# Fitting a nanobody to the acidic face of a SiaC family protein

An isoleucine sits on a helix crowded with glutamates, a greasy spot amid negative charge. That helix, a neighboring helix and a short aromatic loop form the binding site on our target, a SiaC family regulatory phosphoprotein domain-containing protein from Bacteroidota.

Target sequence: MEDLFVQGTDSLPNISFRISGELKITGRALPEDANAFFRPLLDWLRDFSADEINIEFNLDYFNTSVSKQLLDMFKIIEGNPANKVINIKWMYEDGDDEMLESGEIYSEMLKRFHFTFHKYAEIIE

Starting nanobody: QVQLVESGGGLVQAGGSLRLSCAASRRTDDIVITAWFRQAPGKEREFVAKIRWVGGRTTYGDSVKGRFTISRDNAEYLVYLQMDSLKPEDTAVYYCAAAVLPAGRGYEEDFDYWGQGTQVTVSS

The two are predicted to dock like this:
Amino acid sequence: MEDLFVQGTDSLPNISFRISGELKITGRALPEDANAFFRPLLDWLRDFSADEINIEFNLDYFNTSVSKQLLDMFKIIEGNPANKVINIKWMYEDGDDEMLESGEIYSEMLKRFHFTFHKYAEIIE
Amino acid sequence: QVQLVESGGGLVQAGGSLRLSCAASRRTDDIVITAWFRQAPGKEREFVAKIRWVGGRTTYGDSVKGRFTISRDNAEYLVYLQMDSLKPEDTAVYYCAAAVLPAGRGYEEDFDYWGQGTQVTVSS
Repeated sequence: MEDLFVQGTDSLPNISFRISGELKITGRALPEDANAFFRPLLDWLRDFSADEINIEFNLDYFNTSVSKQLLDMFKIIEGNPANKVINIKWMYEDGDDEMLESGEIYSEMLKRFHFTFHKYAEIIE
Repeated sequence: QVQLVESGGGLVQAGGSLRLSCAASRRTDDIVITAWFRQAPGKEREFVAKIRWVGGRTTYGDSVKGRFTISRDNAEYLVYLQMDSLKPEDTAVYYCAAAVLPAGRGYEEDFDYWGQGTQVTVSS
């Protein structure tokens, strides 16, 4: 199997899933069809395993349909016993209490994940 | 499936208080957030308050901040809305709602389960 890269847009996240276990999701997630967008990501993760998985999660926004897909994605990773250590860096903008709360909720649902929360400064463009 | 049942609604004079309760039909192991919404006649449903079951973090709508308090009883699997300093504009049907996943901005579409509502009427 090969690394999976998806170039993002203003409304779709950048995806960098490496066979080494370094997984990145960055940007903004507002796909018109969340199931269609996430399906190849979930399929890749079903075939994937690594001794140590390091996830960088840096979305500035996602809607409810994406929230359901993200749980499915995390559960695929958690449910594979070949994945020995699962770390996730949950990034959020300073003052984005809803994004921080979302990460805290996922951390309570995903017992095998080691969550760290990383606040970054508000980006004014 | 989870069913939510509201209680505690009624008629009260302006300046008075009411306490609403929300009960789930089964344990809240799946529920991560419980919220209250309200809808006055001819108006859109409005976010009132929400509480996270783990950690107990609360968020309030601007129109009720400082007057309403949301709380939970983990042992009884109940969520309460204490409404103080009630005004006639608080007159509405109050709905309990629950989410089993993180919700984005507290919009009503972010909630998976809804109660049937309880009427609160505040007379002047």

Residues are numbered sequentially along each chain, not by an antibody scheme. All structures and binding effects here, however plausible, are computed rather than measured. Each round mutates the baseline, meaning the best binder so far.

## Round 1: G104E

G104E is a probable impairment to binding. The binder's Gly104, in CDR3, only grazes target Glu98, and the mutant has no reliable pose to inspect. A glutamate here may crowd the interface and repel that acid, and the baseline keeps its glycine.

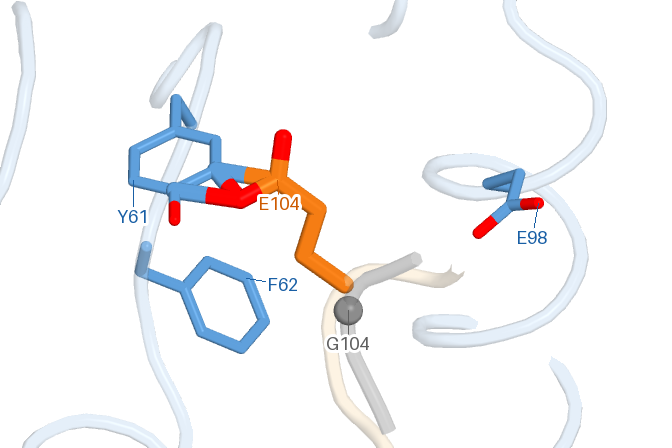
G104E beside target Tyr61, Phe62 and Glu98, with the old residue in gray, the new one in orange and the target's residues in blue. Dashes in these pictures mark polar contacts in a single prediction; the description keeps to bonds found in a majority of the models.

## Round 2: K50Q

Applied to this binder, K50Q is predicted to be detrimental. Lys50, in CDR2, forms salt bridges with target Glu98 and Glu101. Glutamine is polar but uncharged, and the mutant cannot be placed with confidence. The positive charge appears to matter, and Lys50 stays.

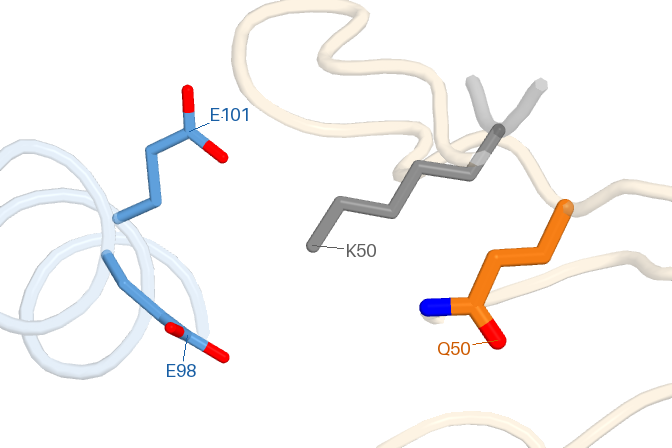
K50Q with target Glu98 and Glu101.

## Round 3: V54Q and P102H

Together, V54Q and P102H likely disfavor complex formation. In CDR2, Val54 rests against target Glu108. In CDR3, Pro102 nestles among target Ser102, Ile105 and Tyr106 while its backbone hydrogen-bonds to Ser67. Histidine may fit that niche poorly, but with paired mutations and no trustworthy pose, neither can take the blame alone. Both are dropped.

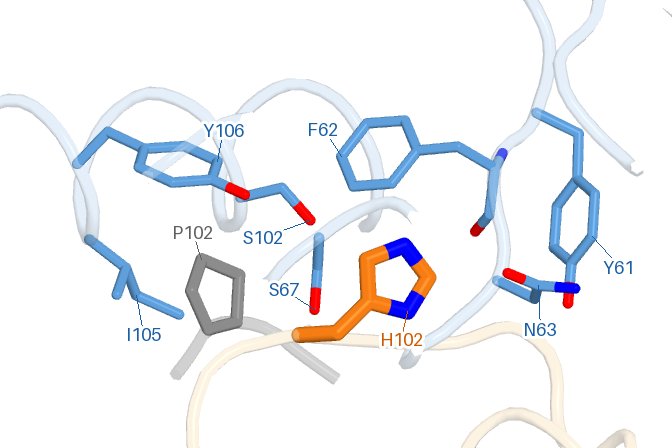
P102H among target residues including Ser67, Ser102, Ile105 and Tyr106.

## Round 4: R52N and R57K

R52N with R57K is a probable wash. Both CDR2 arginines start out in salt bridges with target Glu104. The new Asn52 still lies against target Glu101 and Ile105 and adds a hydrogen bond to Glu101, while Lys57 pairs with target Asp97. Binder Val54 also reaches Ile105. The new contacts may offset the lost ones, and the baseline is unchanged.

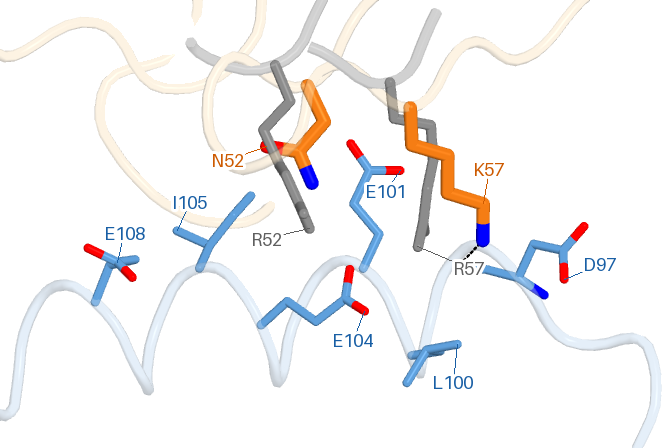
R52N and R57K with target Asp97, Leu100, Glu101, Glu104, Ile105 and Glu108.

## Round 5: L101E and P102L

L101E and P102L are predicted to harm binding. The binder's Leu101, in CDR3, lies against target Ser67, Lys68, Leu71 and Met109. Glutamate would put a charge on that partly greasy patch, while replacing Pro102 removes a ring that constrains the loop. Either could explain the result, and no convincing pose emerges. Neither is kept.

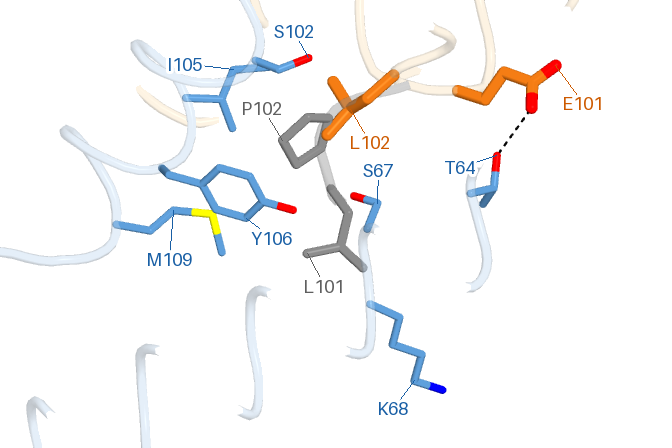
L101E and P102L with target residues including Ser67, Lys68, Ile105, Tyr106 and Met109.

## Round 6: R57Q and A103D

R57Q plus A103D likely works against complex formation. The first removes the charge that pairs with target Glu104, and the second puts an acid where CDR3 brushes target Ser102. The mutant's pose is uncertain, but both changes make the binder more negative, which plausibly suits this acidic helix poorly. The baseline stands.

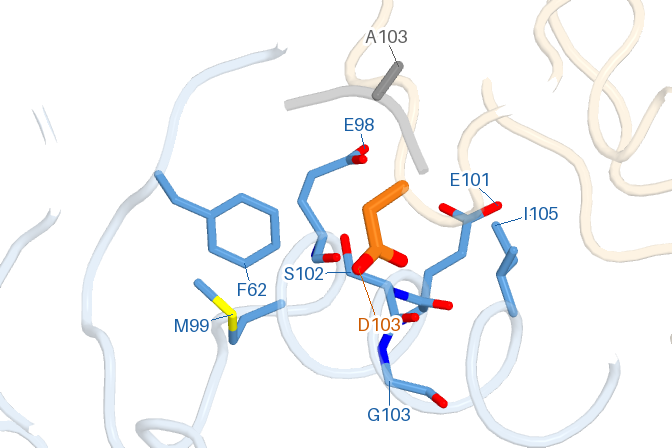
A103D laid onto the earlier design's pose, near target residues including Phe62, Glu98, Glu101 and Ser102.

## Round 7: E109G

E109G probably makes little difference. This CDR3 position only skims target Thr64, whether it holds glutamate or glycine, so its charge may be too peripheral to count. The backbone hydrogen bond from binder Pro102 to target Ser67 disappears without an evident net cost. The mutation is not carried forward.

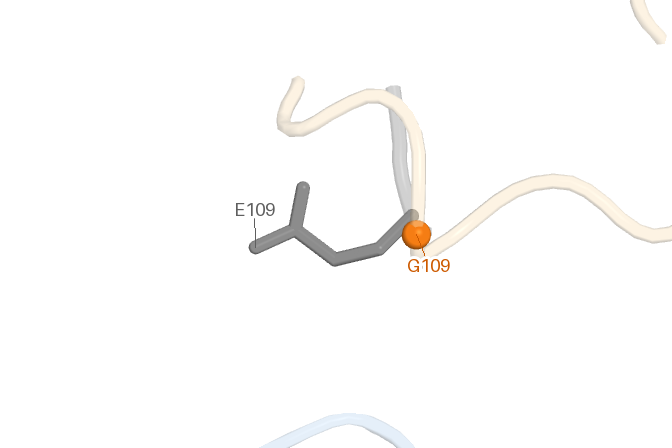
E109G, with no target residue close enough to draw.

## Round 8: R52A and R105Y

Applied together, R52A and R105Y are predicted to be strongly beneficial, and both enter the baseline. Ala52 keeps contact with target Glu101 but gives up Ile105 and the salt bridge to Glu104. In CDR3, Arg105 leans on target Tyr61, whereas its tyrosine replacement leans on Glu98.

Nearby, binder Arg57 settles against target Glu101, and binder Thr59 gains a hydrogen bond to Glu98. A very small residue at position 52 may let CDR2 sit more comfortably, though this round alone cannot divide the credit.

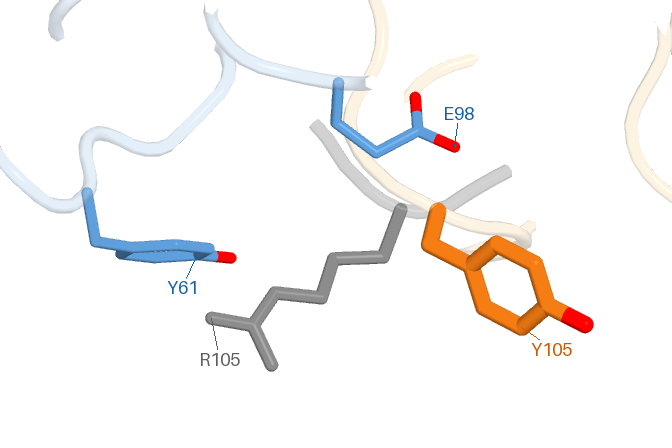
R105Y with target Tyr61 and Glu98.

## Round 9: G104A

G104A likely favors complex formation and joins the baseline. The alanine itself makes only glancing contact with target Thr64 and Glu98. The gains appear elsewhere: binder Ala103 now meets target Phe62 and Asn63, and binder Val54 meets Ile105. Alanine restricts the backbone more than glycine does, so it may steady CDR3 without the bulk and charge of round 1's glutamate.

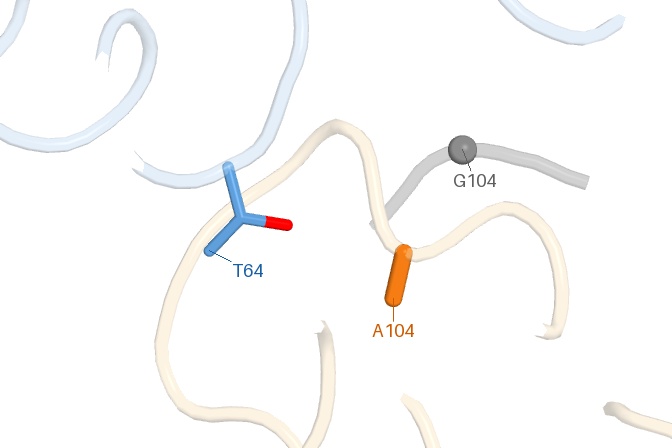
G104A beside target Thr64.

## Round 10: Y105R

Y105R is a probable improvement, so arginine returns to the baseline. Going into this round, binder Tyr105 touches target Tyr61 and Glu98 and hydrogen-bonds to the backbone of Phe62. Arginine keeps the Tyr61 and Phe62 interactions but not the Glu98 contact, and binder Ala103 lets go of Asn63.

The contacts alone don't explain the gain, though positive charge near an acidic surface might. The reversal also suggests that R52A drove the advance in round 8.

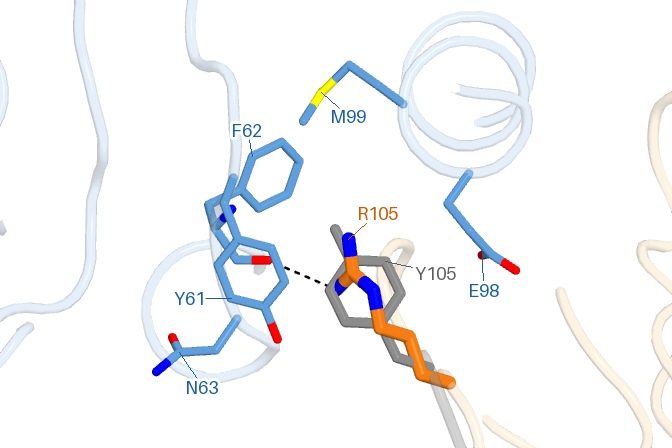
Y105R with target Tyr61, Phe62, Asn63, Glu98 and Met99.

## Round 11: L101M

L101M is predicted to be neutral for binding. Methionine covers target Ser67, Lys68 and Leu71 just as leucine does, and binder Arg57 picks up a contact with target Glu101. A hydrophobic side chain of similar size seems to serve equally well. The baseline retains leucine.

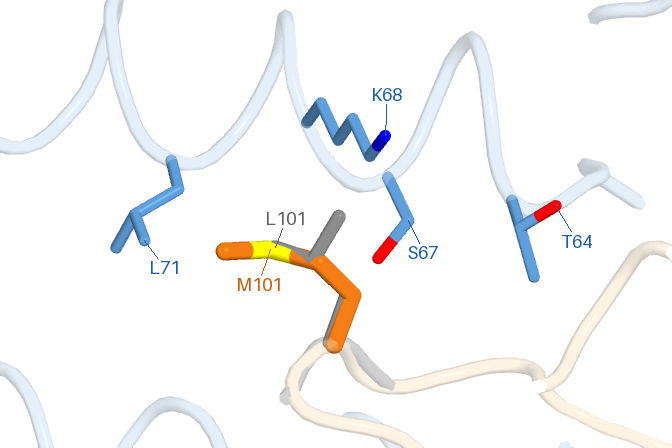
L101M with target Thr64, Ser67, Lys68 and Leu71.

## Round 12: T59N

T59N likely leaves complex formation unaffected. In the current baseline, CDR2's Thr59 only just reaches target Glu98, and asparagine is similarly tentative with Glu98 and Glu101. Binder Arg57 again meets Glu101. Swapping small polar residues at this margin appears to matter little, and threonine stays.

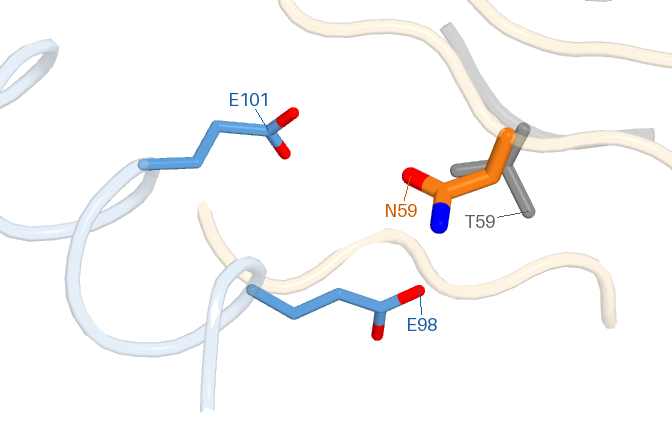
T59N near target Glu98 and Glu101.

## Round 13: I33S and R105D

I33S with R105D is a probable impairment, and a large one. In CDR1, Ile33 presses against target Ile105, while serine finds no lasting contact. Asp105 loses arginine's hold on target Tyr61 and Phe62. It touches target Glu98 and makes a backbone hydrogen bond to it, but its negative charge sits close to both Glu98 and Glu101.

CDR2 is disturbed too. Lys50 loses its salt bridge to target Glu98, and Arg57 trades target Leu100 and Glu104 for Glu98 and Glu101. Lost hydrophobic contact and charge repulsion may both contribute, and both mutations are discarded.

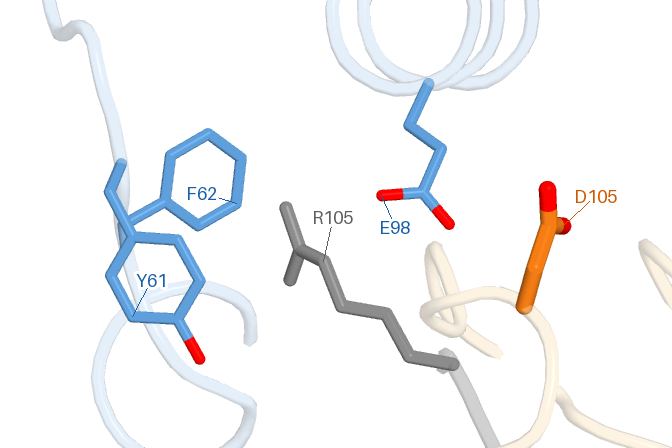
R105D with target Tyr61, Phe62 and Glu98.

## Round 14: G55E

Applied to this binder, G55E is expected to be neutral. Gly55 in CDR2 hardly reaches target Glu104, whereas glutamate lies against it, and binder Arg57 adds contact with target Glu101. The extra packing may balance the cost of neighboring acids. The baseline keeps glycine.

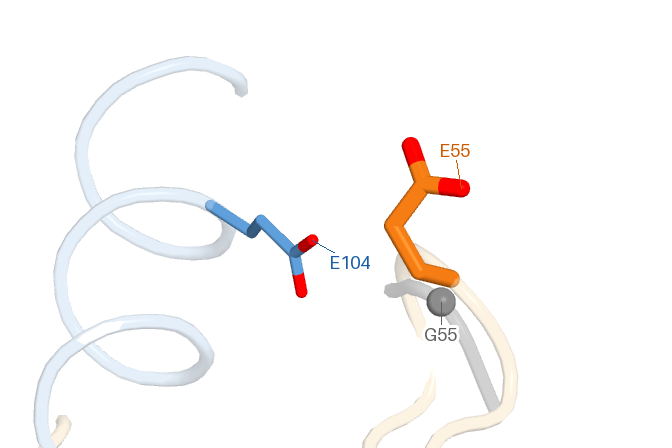
G55E beside target Glu104.

## Round 15: L101V and P102L

L101V plus P102L likely disfavors complex formation severely, and no dependable pose results. Valine is hydrophobic but may be too short to span target Ser67, Lys68 and Leu71. Leucine may not fit proline's place beside target Ile105 and Tyr106. Every variant lacking Pro102 has fared worse, although each carries another mutation too. Neither change is adopted.

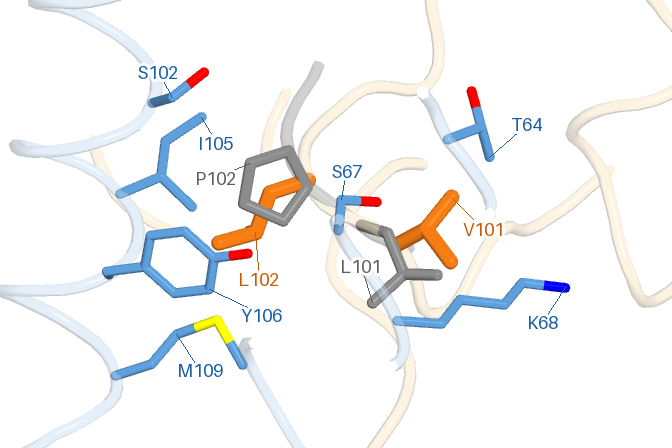
L101V and P102L with target residues including Ser67, Lys68, Ser102, Ile105 and Tyr106.

## Round 16: L101N

L101N is probably a major impairment. Asparagine hydrogen-bonds to target Thr64 and Ser67 but abandons leucine's packing against Ser67, Lys68 and Leu71. Binder Pro102 loses its backbone hydrogen bond, while Val54 and Arg57 lose contact with target Glu104 and Leu100, respectively.

New interactions, including binder Val32 against target Met109 and a salt bridge from binder Asp112 to target Lys68, don't make up the difference. This single mutation suggests that binder position 101 needs hydrophobic bulk, and leucine stays.

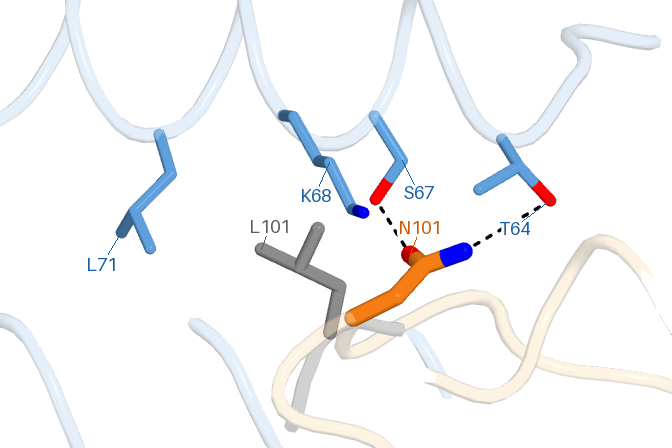
L101N with target Thr64, Ser67, Lys68 and Leu71.

## What this target wants

The best design is the baseline from round 10. It differs from the start only by R52A and G104A and is predicted to bind far better, with a confidently modelled interface.

Final nanobody: QVQLVESGGGLVQAGGSLRLSCAASRRTDDIVITAWFRQAPGKEREFVAKIAWVGGRTTYGDSVKGRFTISRDNAEYLVYLQMDSLKPEDTAVYYCAAAVLPAARGYEEDFDYWGQGTQVTVSS

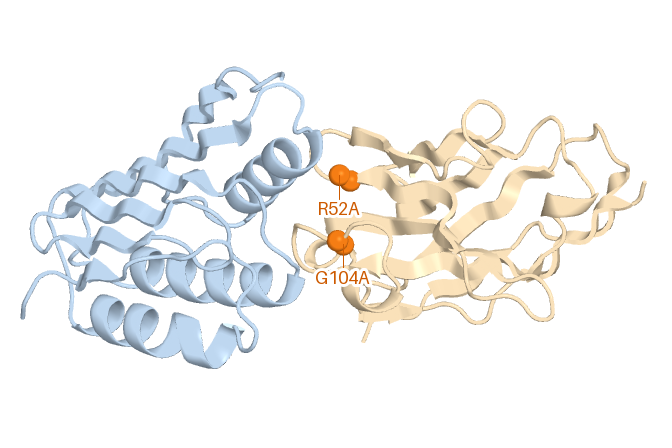
The final complex, with the target in pale blue, the binder in pale orange and the R52A and G104A side chains as orange spheres.

The predictions favor a hydrophobic center. Binder position 101 takes leucine or methionine against target Ser67, Lys68 and Leu71, while binder Val32, Ile33, Val54 and Pro102 gather around target Ile105. Support for that second group comes from modelled contacts and paired mutations, so their individual roles are less certain.

Around the center, the predictions favor well-placed positive charges: binder Lys50 for target Glu98 and Glu101, Arg57 for Glu104, and Arg105 for Tyr61 and the Phe62 backbone. Not every salt bridge seems worth keeping, since the best design has alanine in place of Arg52. Alanine is also favored at binder position 104, perhaps because it helps Ala103 meet target Phe62.

Binder positions 55, 59 and 109 tolerate the substitutions tried. The predictions argue against neutralizing Lys50 or putting a polar residue at binder position 101 and, more tentatively, against replacing Pro102 or adding acids at binder positions 103 to 105.